# Fitting a helical minibinder to a DUF1810 protein

How does a small protein grip a surface that is part greasy and part charged? The site on this bacterial DUF1810 domain-containing protein is largely helical, with phenylalanine, leucine and valine lying among several glutamates. Covering nonpolar side chains is generally favorable, but taking water away from a carboxylate is costly unless a polar partner replaces it.

Target sequence: MTGDEIPNQRRRAEATDPYRLCRFREAQDTGNTYHLAVAELRAGRKASHWMWVVFPQIAGLVLSAMARTYAISSLHEARAFLEDPILGFRLVESASILTELSGRAAHEIFGQTDAVKLRSSMTLFACAAPGEPVFQRVLDQYFGGVADDATRRLPRPLLPGRRISERSPSP

The starting binder, 80 residues long: SYAERLLAAGSRLAENRVLVEILSSEDPREKLREAAEALIRSGNARAIRRYRDFLDGKRQSYPELYREFSGRLEEALRRA

Modelled complex:
Amino acid sequence: MTGDEIPNQRRRAEATDPYRLCRFREAQDTGNTYHLAVAELRAGRKASHWMWVVFPQIAGLVLSAMARTYAISSLHEARAFLEDPILGFRLVESASILTELSGRAAHEIFGQTDAVKLRSSMTLFACAAPGEPVFQRVLDQYFGGVADDATRRLPRPLLPGRRISERSPSP
Amino acid sequence: SYAERLLAAGSRLAENRVLVEILSSEDPREKLREAAEALIRSGNARAIRRYRDFLDGKRQSYPELYREFSGRLEEALRRA
């Protein structure tokens, strides 16, 4: 054993978690971050820093180190996120809390910058799972049903041997 | 019932939707207890395992339900 990052351990981790979704679980669990996020959402006012890890965005929208670390690389990663038994539940839970609030605009809950991140995140997951209505419900309630066009336009190559939604996608 | 919907769910998203609906309902503790009892009676290993994992994740919010059902869910999994 060479005493550095062991390639075999890295390859085994990539085989079991190819998108390294563990980065989200670890960030959400550190310091009870997810529990705190739920409490702040229920109170209708985000007060601490968890937006990147609770409501992730597609890669390419923002270039900061945090944005790159917690960027979702593709619709396939977004679907894997939703299939994760912890992360998928948490995303549906946090989105559902937002649909249960009333009397507040997204910027009043999140501030202007993070409200933009919410719209981008909900657009991504609405595309990834059109059969799950909660993401579109957040877009309807807080953004007039208007998706984030930048998220929809970013390149997402289809995986080999798989057709997502249509046989002949529009440009 | 919520337990019937959990047993019938064909995907993780469908399961997650049901669980979130329970948490958003009036008196979620009663409904969580009822679902746990019904899932244990069902003997369905997949649903029992999913509910155990969910309840573990809600341990801080519902500590008495965790204490009441943690051992019973584990025993039900051993029998399933």

The binder meets the target with its second and fourth helices. Each trial makes one mutation in the running best, which at first is the starting design. Every structure and outcome here comes from computation, and none has been measured.

## Trial 1: R17P

When R17P is introduced, the predicted complex with the target is far weaker. Binder Arg17, on helix 2, lies against target Glu132 and forms a salt bridge with it. With proline there, the binder cannot be placed reliably. Proline removes the charge and tends to disrupt helices, and either could be responsible.

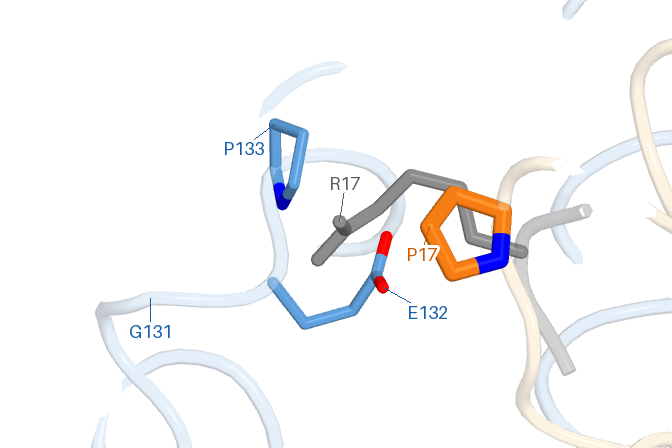
R17P laid onto the earlier design's pose, with the old side chain in gray, the new one in orange and target Gly131, Glu132 and Pro133 in blue. Only one of the repeated predictions is pictured each time, with dashes for its possible hydrogen bonds; the text counts only contacts that most of the models share.

## Trial 2: R17A

According to the structural model, R17A greatly decreases binding to the target. Again, no dependable bound arrangement emerges. Alanine is comfortable in a helix, so the likelier problem, shared with proline, is the loss of arginine's pairing with target Glu132. Arg17 stays.

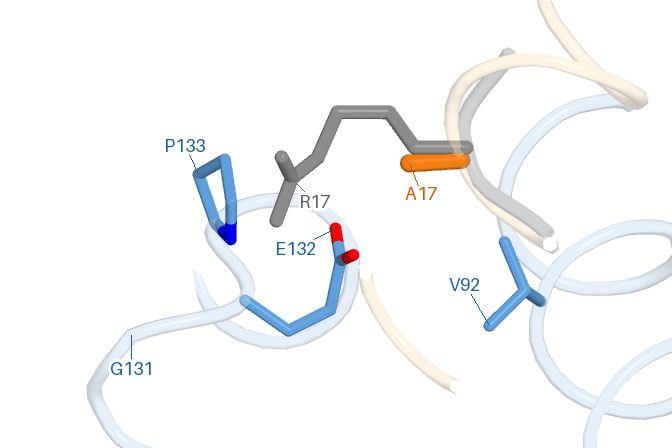
R17A with target Val92, Gly131, Glu132 and Pro133.

## Trial 3: S61D

The S61D variant is expected to bind more strongly than the running best. Binder Ser61, on helix 4, only grazes target His35, whereas aspartate makes a hydrogen bond to it. Next door, binder Gln60 gains a hydrogen bond to target Asn32. A carboxylate reaches farther than serine's hydroxyl and is a good acceptor, which may help secure this edge of the interface. S61D is carried forward.

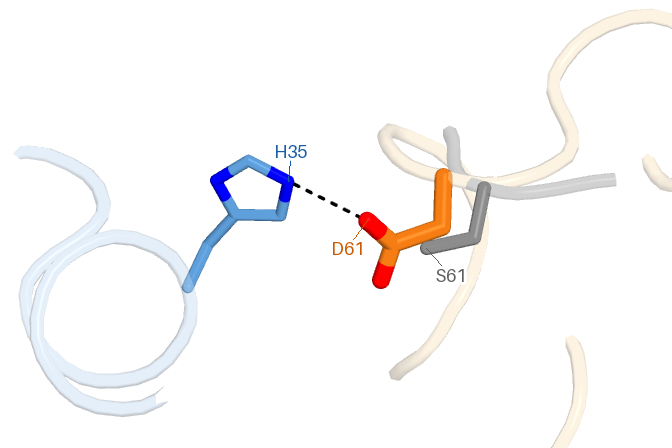
S61D beside target His35.

## Trial 4: R41A

Predicted binding after R41A is on par with that of the running best. Binder position 41 sits on helix 3, where neither arginine nor alanine keeps up a contact with the target, so there seems little to gain or lose. The mutation is not kept.

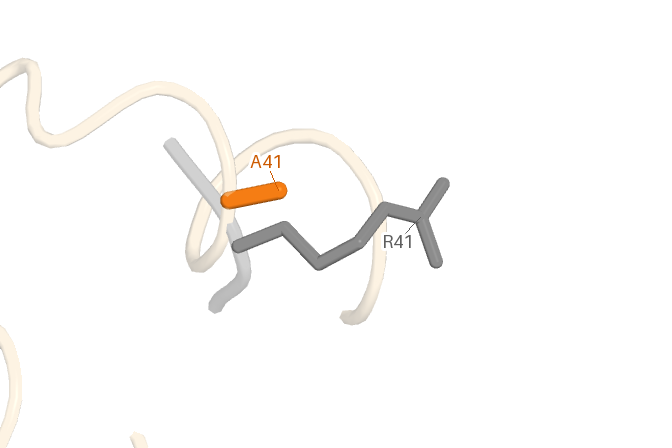
R41A, with no target residue close enough to be drawn.

## Trial 5: D53R

With D53R introduced, the modelled complex is tighter. Binder Asp53, on helix 4, hardly reaches target Pro85 and Ile86, while arginine rests against both. These residues are nonpolar, so they may favor arginine's hydrocarbon stem, or simply the departure of a carboxylate. The running best becomes S61D+D53R.

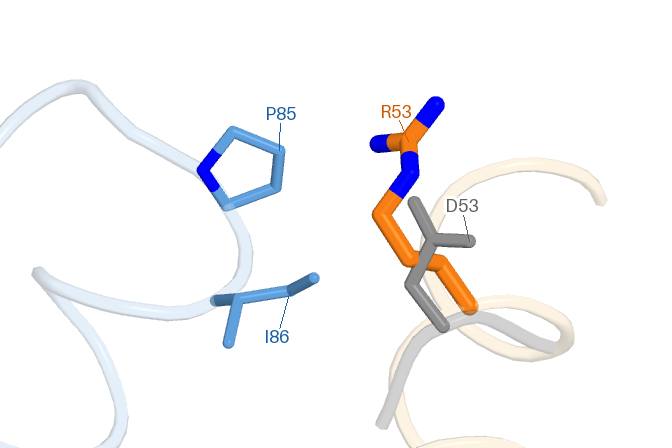
D53R beside target Pro85 and Ile86.

## Trial 6: D61S

In the model, D61S sharply reduces binding to the target. Restoring the binder's original serine trades the hydrogen bond with target His35 for a glancing touch. This agrees with trial 3 and suggests that aspartate remains valuable with binder Arg53 in place. Asp61 is retained.

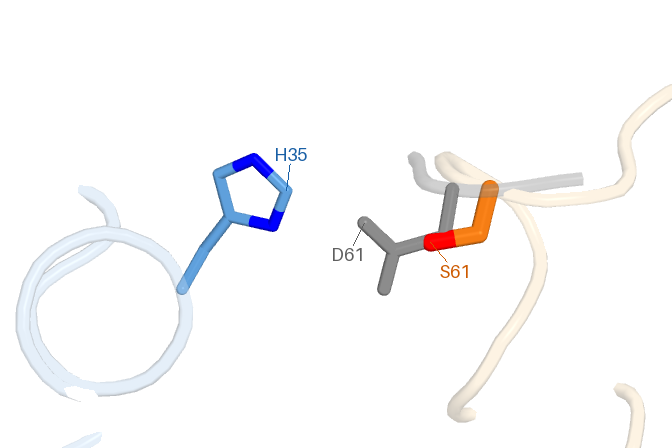
D61S beside target His35.

## Trial 7: R12N

The R12N variant is predicted to bind about as well as the running best. Binder Arg12, on helix 2, hydrogen-bonds to the backbone of target Glu83 and leans on Glu83 and Pro85. Asparagine keeps both Glu83 interactions but loses Pro85. Meanwhile, binder Arg50 gains contact with that proline and a hydrogen bond to its backbone, which may offset the loss. Arg12 remains.

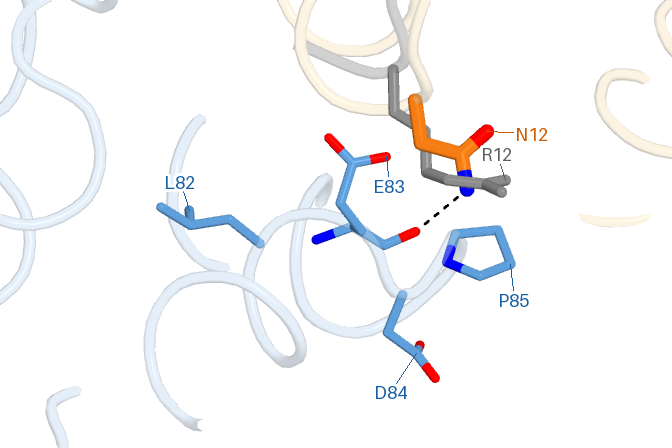
R12N with target Leu82, Glu83, Asp84 and Pro85.

## Trial 8: L13H

Computed binding after L13H is far worse than that of the running best. Binder Leu13, on helix 2, nestles against target Leu82 and Glu132, and the histidine variant has no well-defined position on the target. A flat, polar ring is probably a poor substitute for a branched hydrocarbon here. Leucine stays.

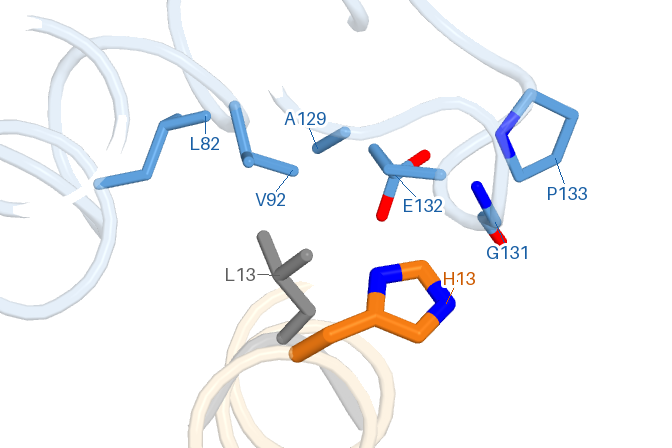
L13H among target residues including Leu82, Val92, Ala129 and Glu132.

## Trial 9: R53V

When R53V is introduced, the complex is predicted to be tighter. Binder Arg53 rests against target Pro85 and Ile86, yet valine only brushes them, so the contacts do not explain the gain. One reading that fits aspartate, arginine and valine is that this nonpolar patch tolerates a long charged side chain better than a short one, but prefers no charge at all. The running best is now S61D+D53V relative to the start.

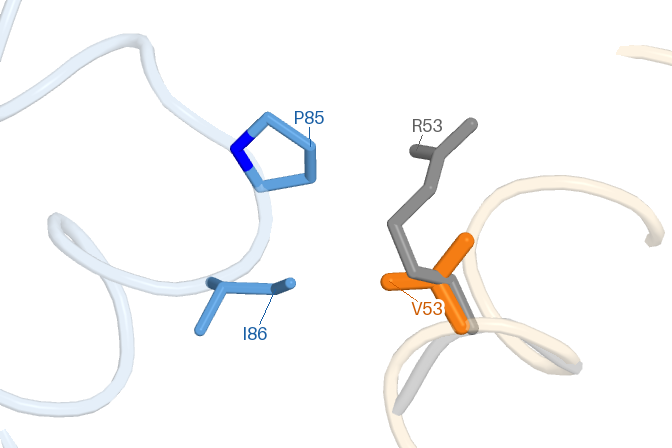
R53V beside target Pro85 and Ile86.

## Trial 10: R17P

According to the model, R17P greatly decreases binding in this updated design too. Binder Arg17 still forms its salt bridge with target Glu132, and proline again leaves the binder's placement uncertain. The improvements on helix 4 apparently cannot compensate, and the mutation is dropped.

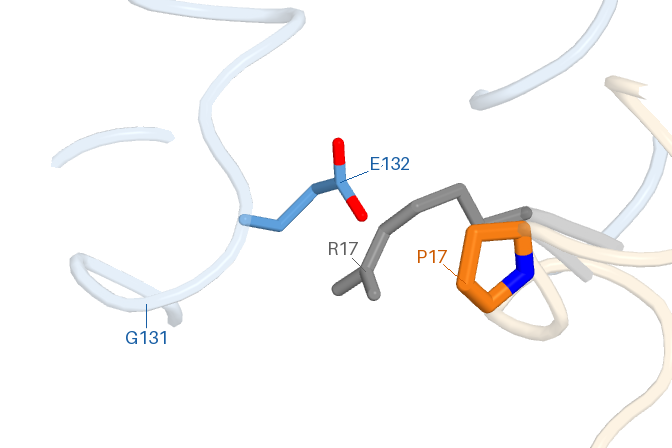
R17P laid onto the earlier design's pose, near target Gly131 and Glu132.

## Trial 11: K58M

The K58M variant is expected to bind much more weakly than the running best. Binder Lys58, on helix 4, does two jobs: it lies against target Phe89 and forms a salt bridge with target Glu93. The methionine variant yields no trustworthy complex. Methionine offers a similar flexible chain without the charge, so the missing salt bridge is the likely cause. Lys58 is kept.

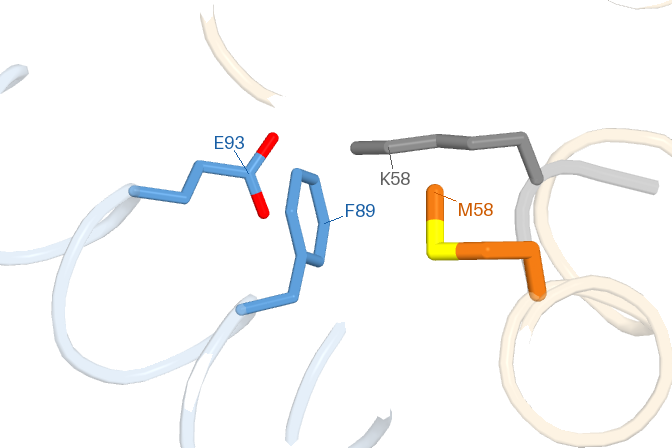
K58M with target Phe89 and Glu93.

## Trial 12: L23K

Modelled binding after L23K falls far below that of the running best. Binder Leu23, on helix 2, belongs to the nonpolar cluster around target Phe89, and with lysine there the binder finds no reliable fit. Although target Glu93 is nearby, putting a charge into this cluster probably costs more than any pairing could repay. Leu23 stays.

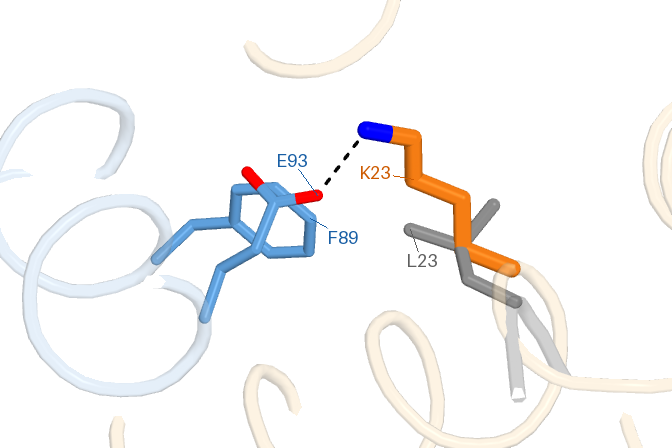
L23K with target Phe89 and Glu93.

## Trial 13: N16L

Once N16L is introduced, the computed complex is far weaker. Binder Asn16, on helix 2, sits against target Phe89 and Val92. Such nonpolar neighbors might seem to invite leucine, but the variant cannot be positioned with confidence. The contacts leave the cause open, though the space may fit a small, flat amide better than a bulkier side chain. Asparagine is retained.

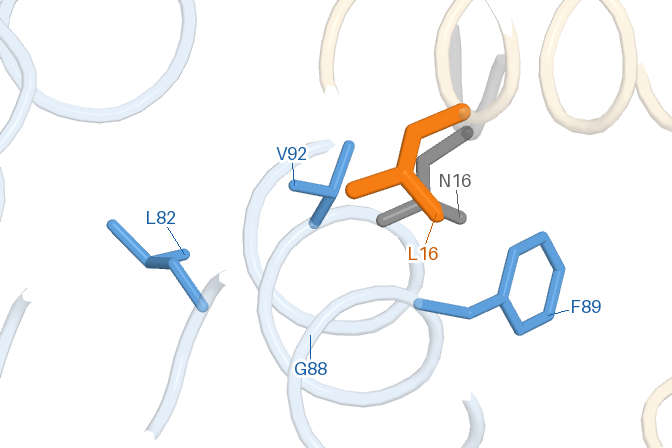
N16L with target Leu82, Gly88, Phe89 and Val92.

## Trial 14: R12Y

The model indicates that R12Y leaves binding essentially unaffected. Tyrosine stays against target Glu83 but gives up arginine's hydrogen bond to that backbone and its contact with target Pro85. As in trial 7, binder Arg50 picks up the proline. The hydrogen bond therefore looks dispensable, but with no gain the running best keeps Arg12.

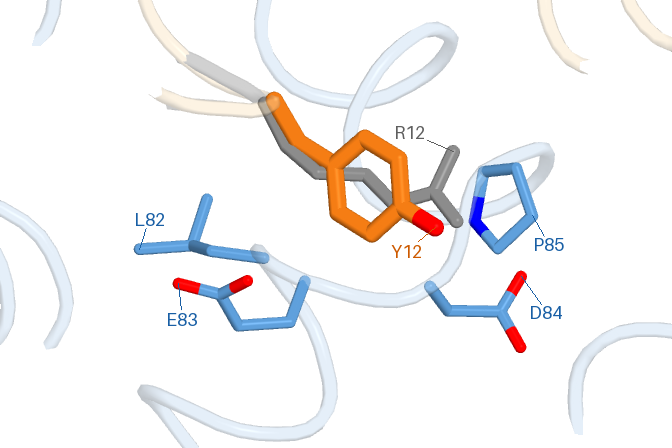
R12Y with target Leu82, Glu83, Asp84 and Pro85.

## Trial 15: D61L

The D61L variant is predicted to bind far more weakly than the running best. In the current design, binder Asp61 only skims target His35. Leucine makes no lasting target contact, while binder Arg50 gains contact with target Pro85 and a hydrogen bond to its backbone. These changes do not account for so large a loss. Since serine also does worse than aspartate, the negative charge may matter beyond any single hydrogen bond. Asp61 stays.

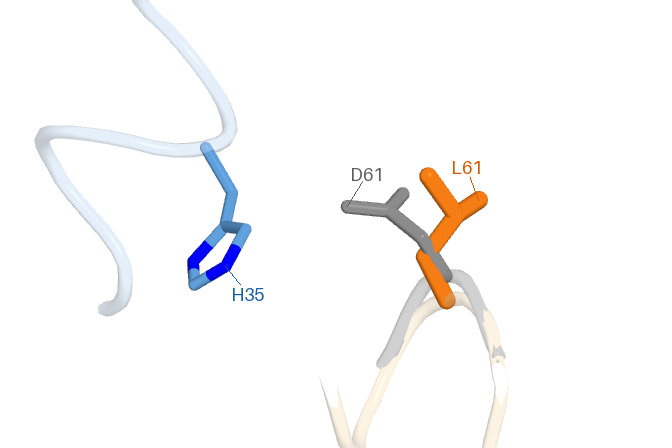
D61L near target His35.

## Trial 16: F54Y

Predicted binding after F54Y is much worse than that of the running best. Binder Phe54, on helix 4, presses against target Phe89, and so does tyrosine, so the contacts alone offer no explanation. The added hydroxyl may be crowded, or buried without a hydrogen-bond partner. Phe54 is kept.

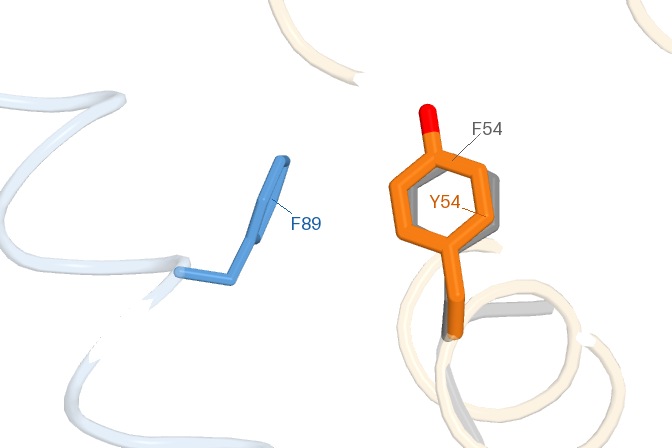
F54Y beside target Phe89.

## The final design

The best design overall is S61D+D53V, reached in trial 9. Its interface is modelled with confidence, and its predicted binding is far better than that of the starting design.

Final sequence: SYAERLLAAGSRLAENRVLVEILSSEDPREKLREAAEALIRSGNARAIRRYRVFLDGKRQDYPELYREFSGRLEEALRRA

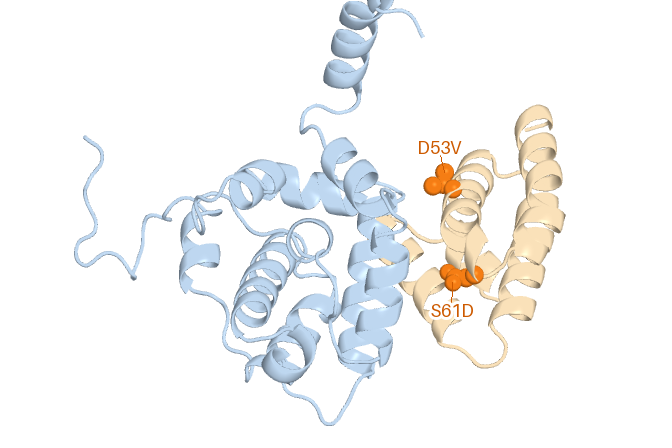
The whole final complex, with the target in pale blue, the binder in pale orange and the side chains changed by S61D+D53V as orange spheres.

## What this target wants from a binder

The predictions favor a closely fitted, mostly nonpolar cradle around target Phe89, built from binder Asn16, Leu19, Val20, Leu23, Phe54 and Lys58, with binder Leu13 covering target Leu82 nearby. Binder Leu19 and Val20 are untested, so their roles rest on contacts alone. Around this core, the predictions favor positive side chains opposite the target's glutamates: binder Arg17 for Glu132 and binder Lys58 for Glu93.

The predicted gains come from helix 4. Of the residues tried, aspartate does best at binder position 61, near target His35, and valine at position 53, near target Pro85 and Ile86. Binder position 12 accepts asparagine or tyrosine, and position 41 accepts alanine.

The changes to avoid in the binder, by these predictions, are removing the charge at 17, 58 or 61, placing proline at 17, and adding polarity at 13, 23 or 54. Extra hydrophobicity is no sure remedy either: even against the target's Phe89 and Val92, binder position 16 favors asparagine over leucine.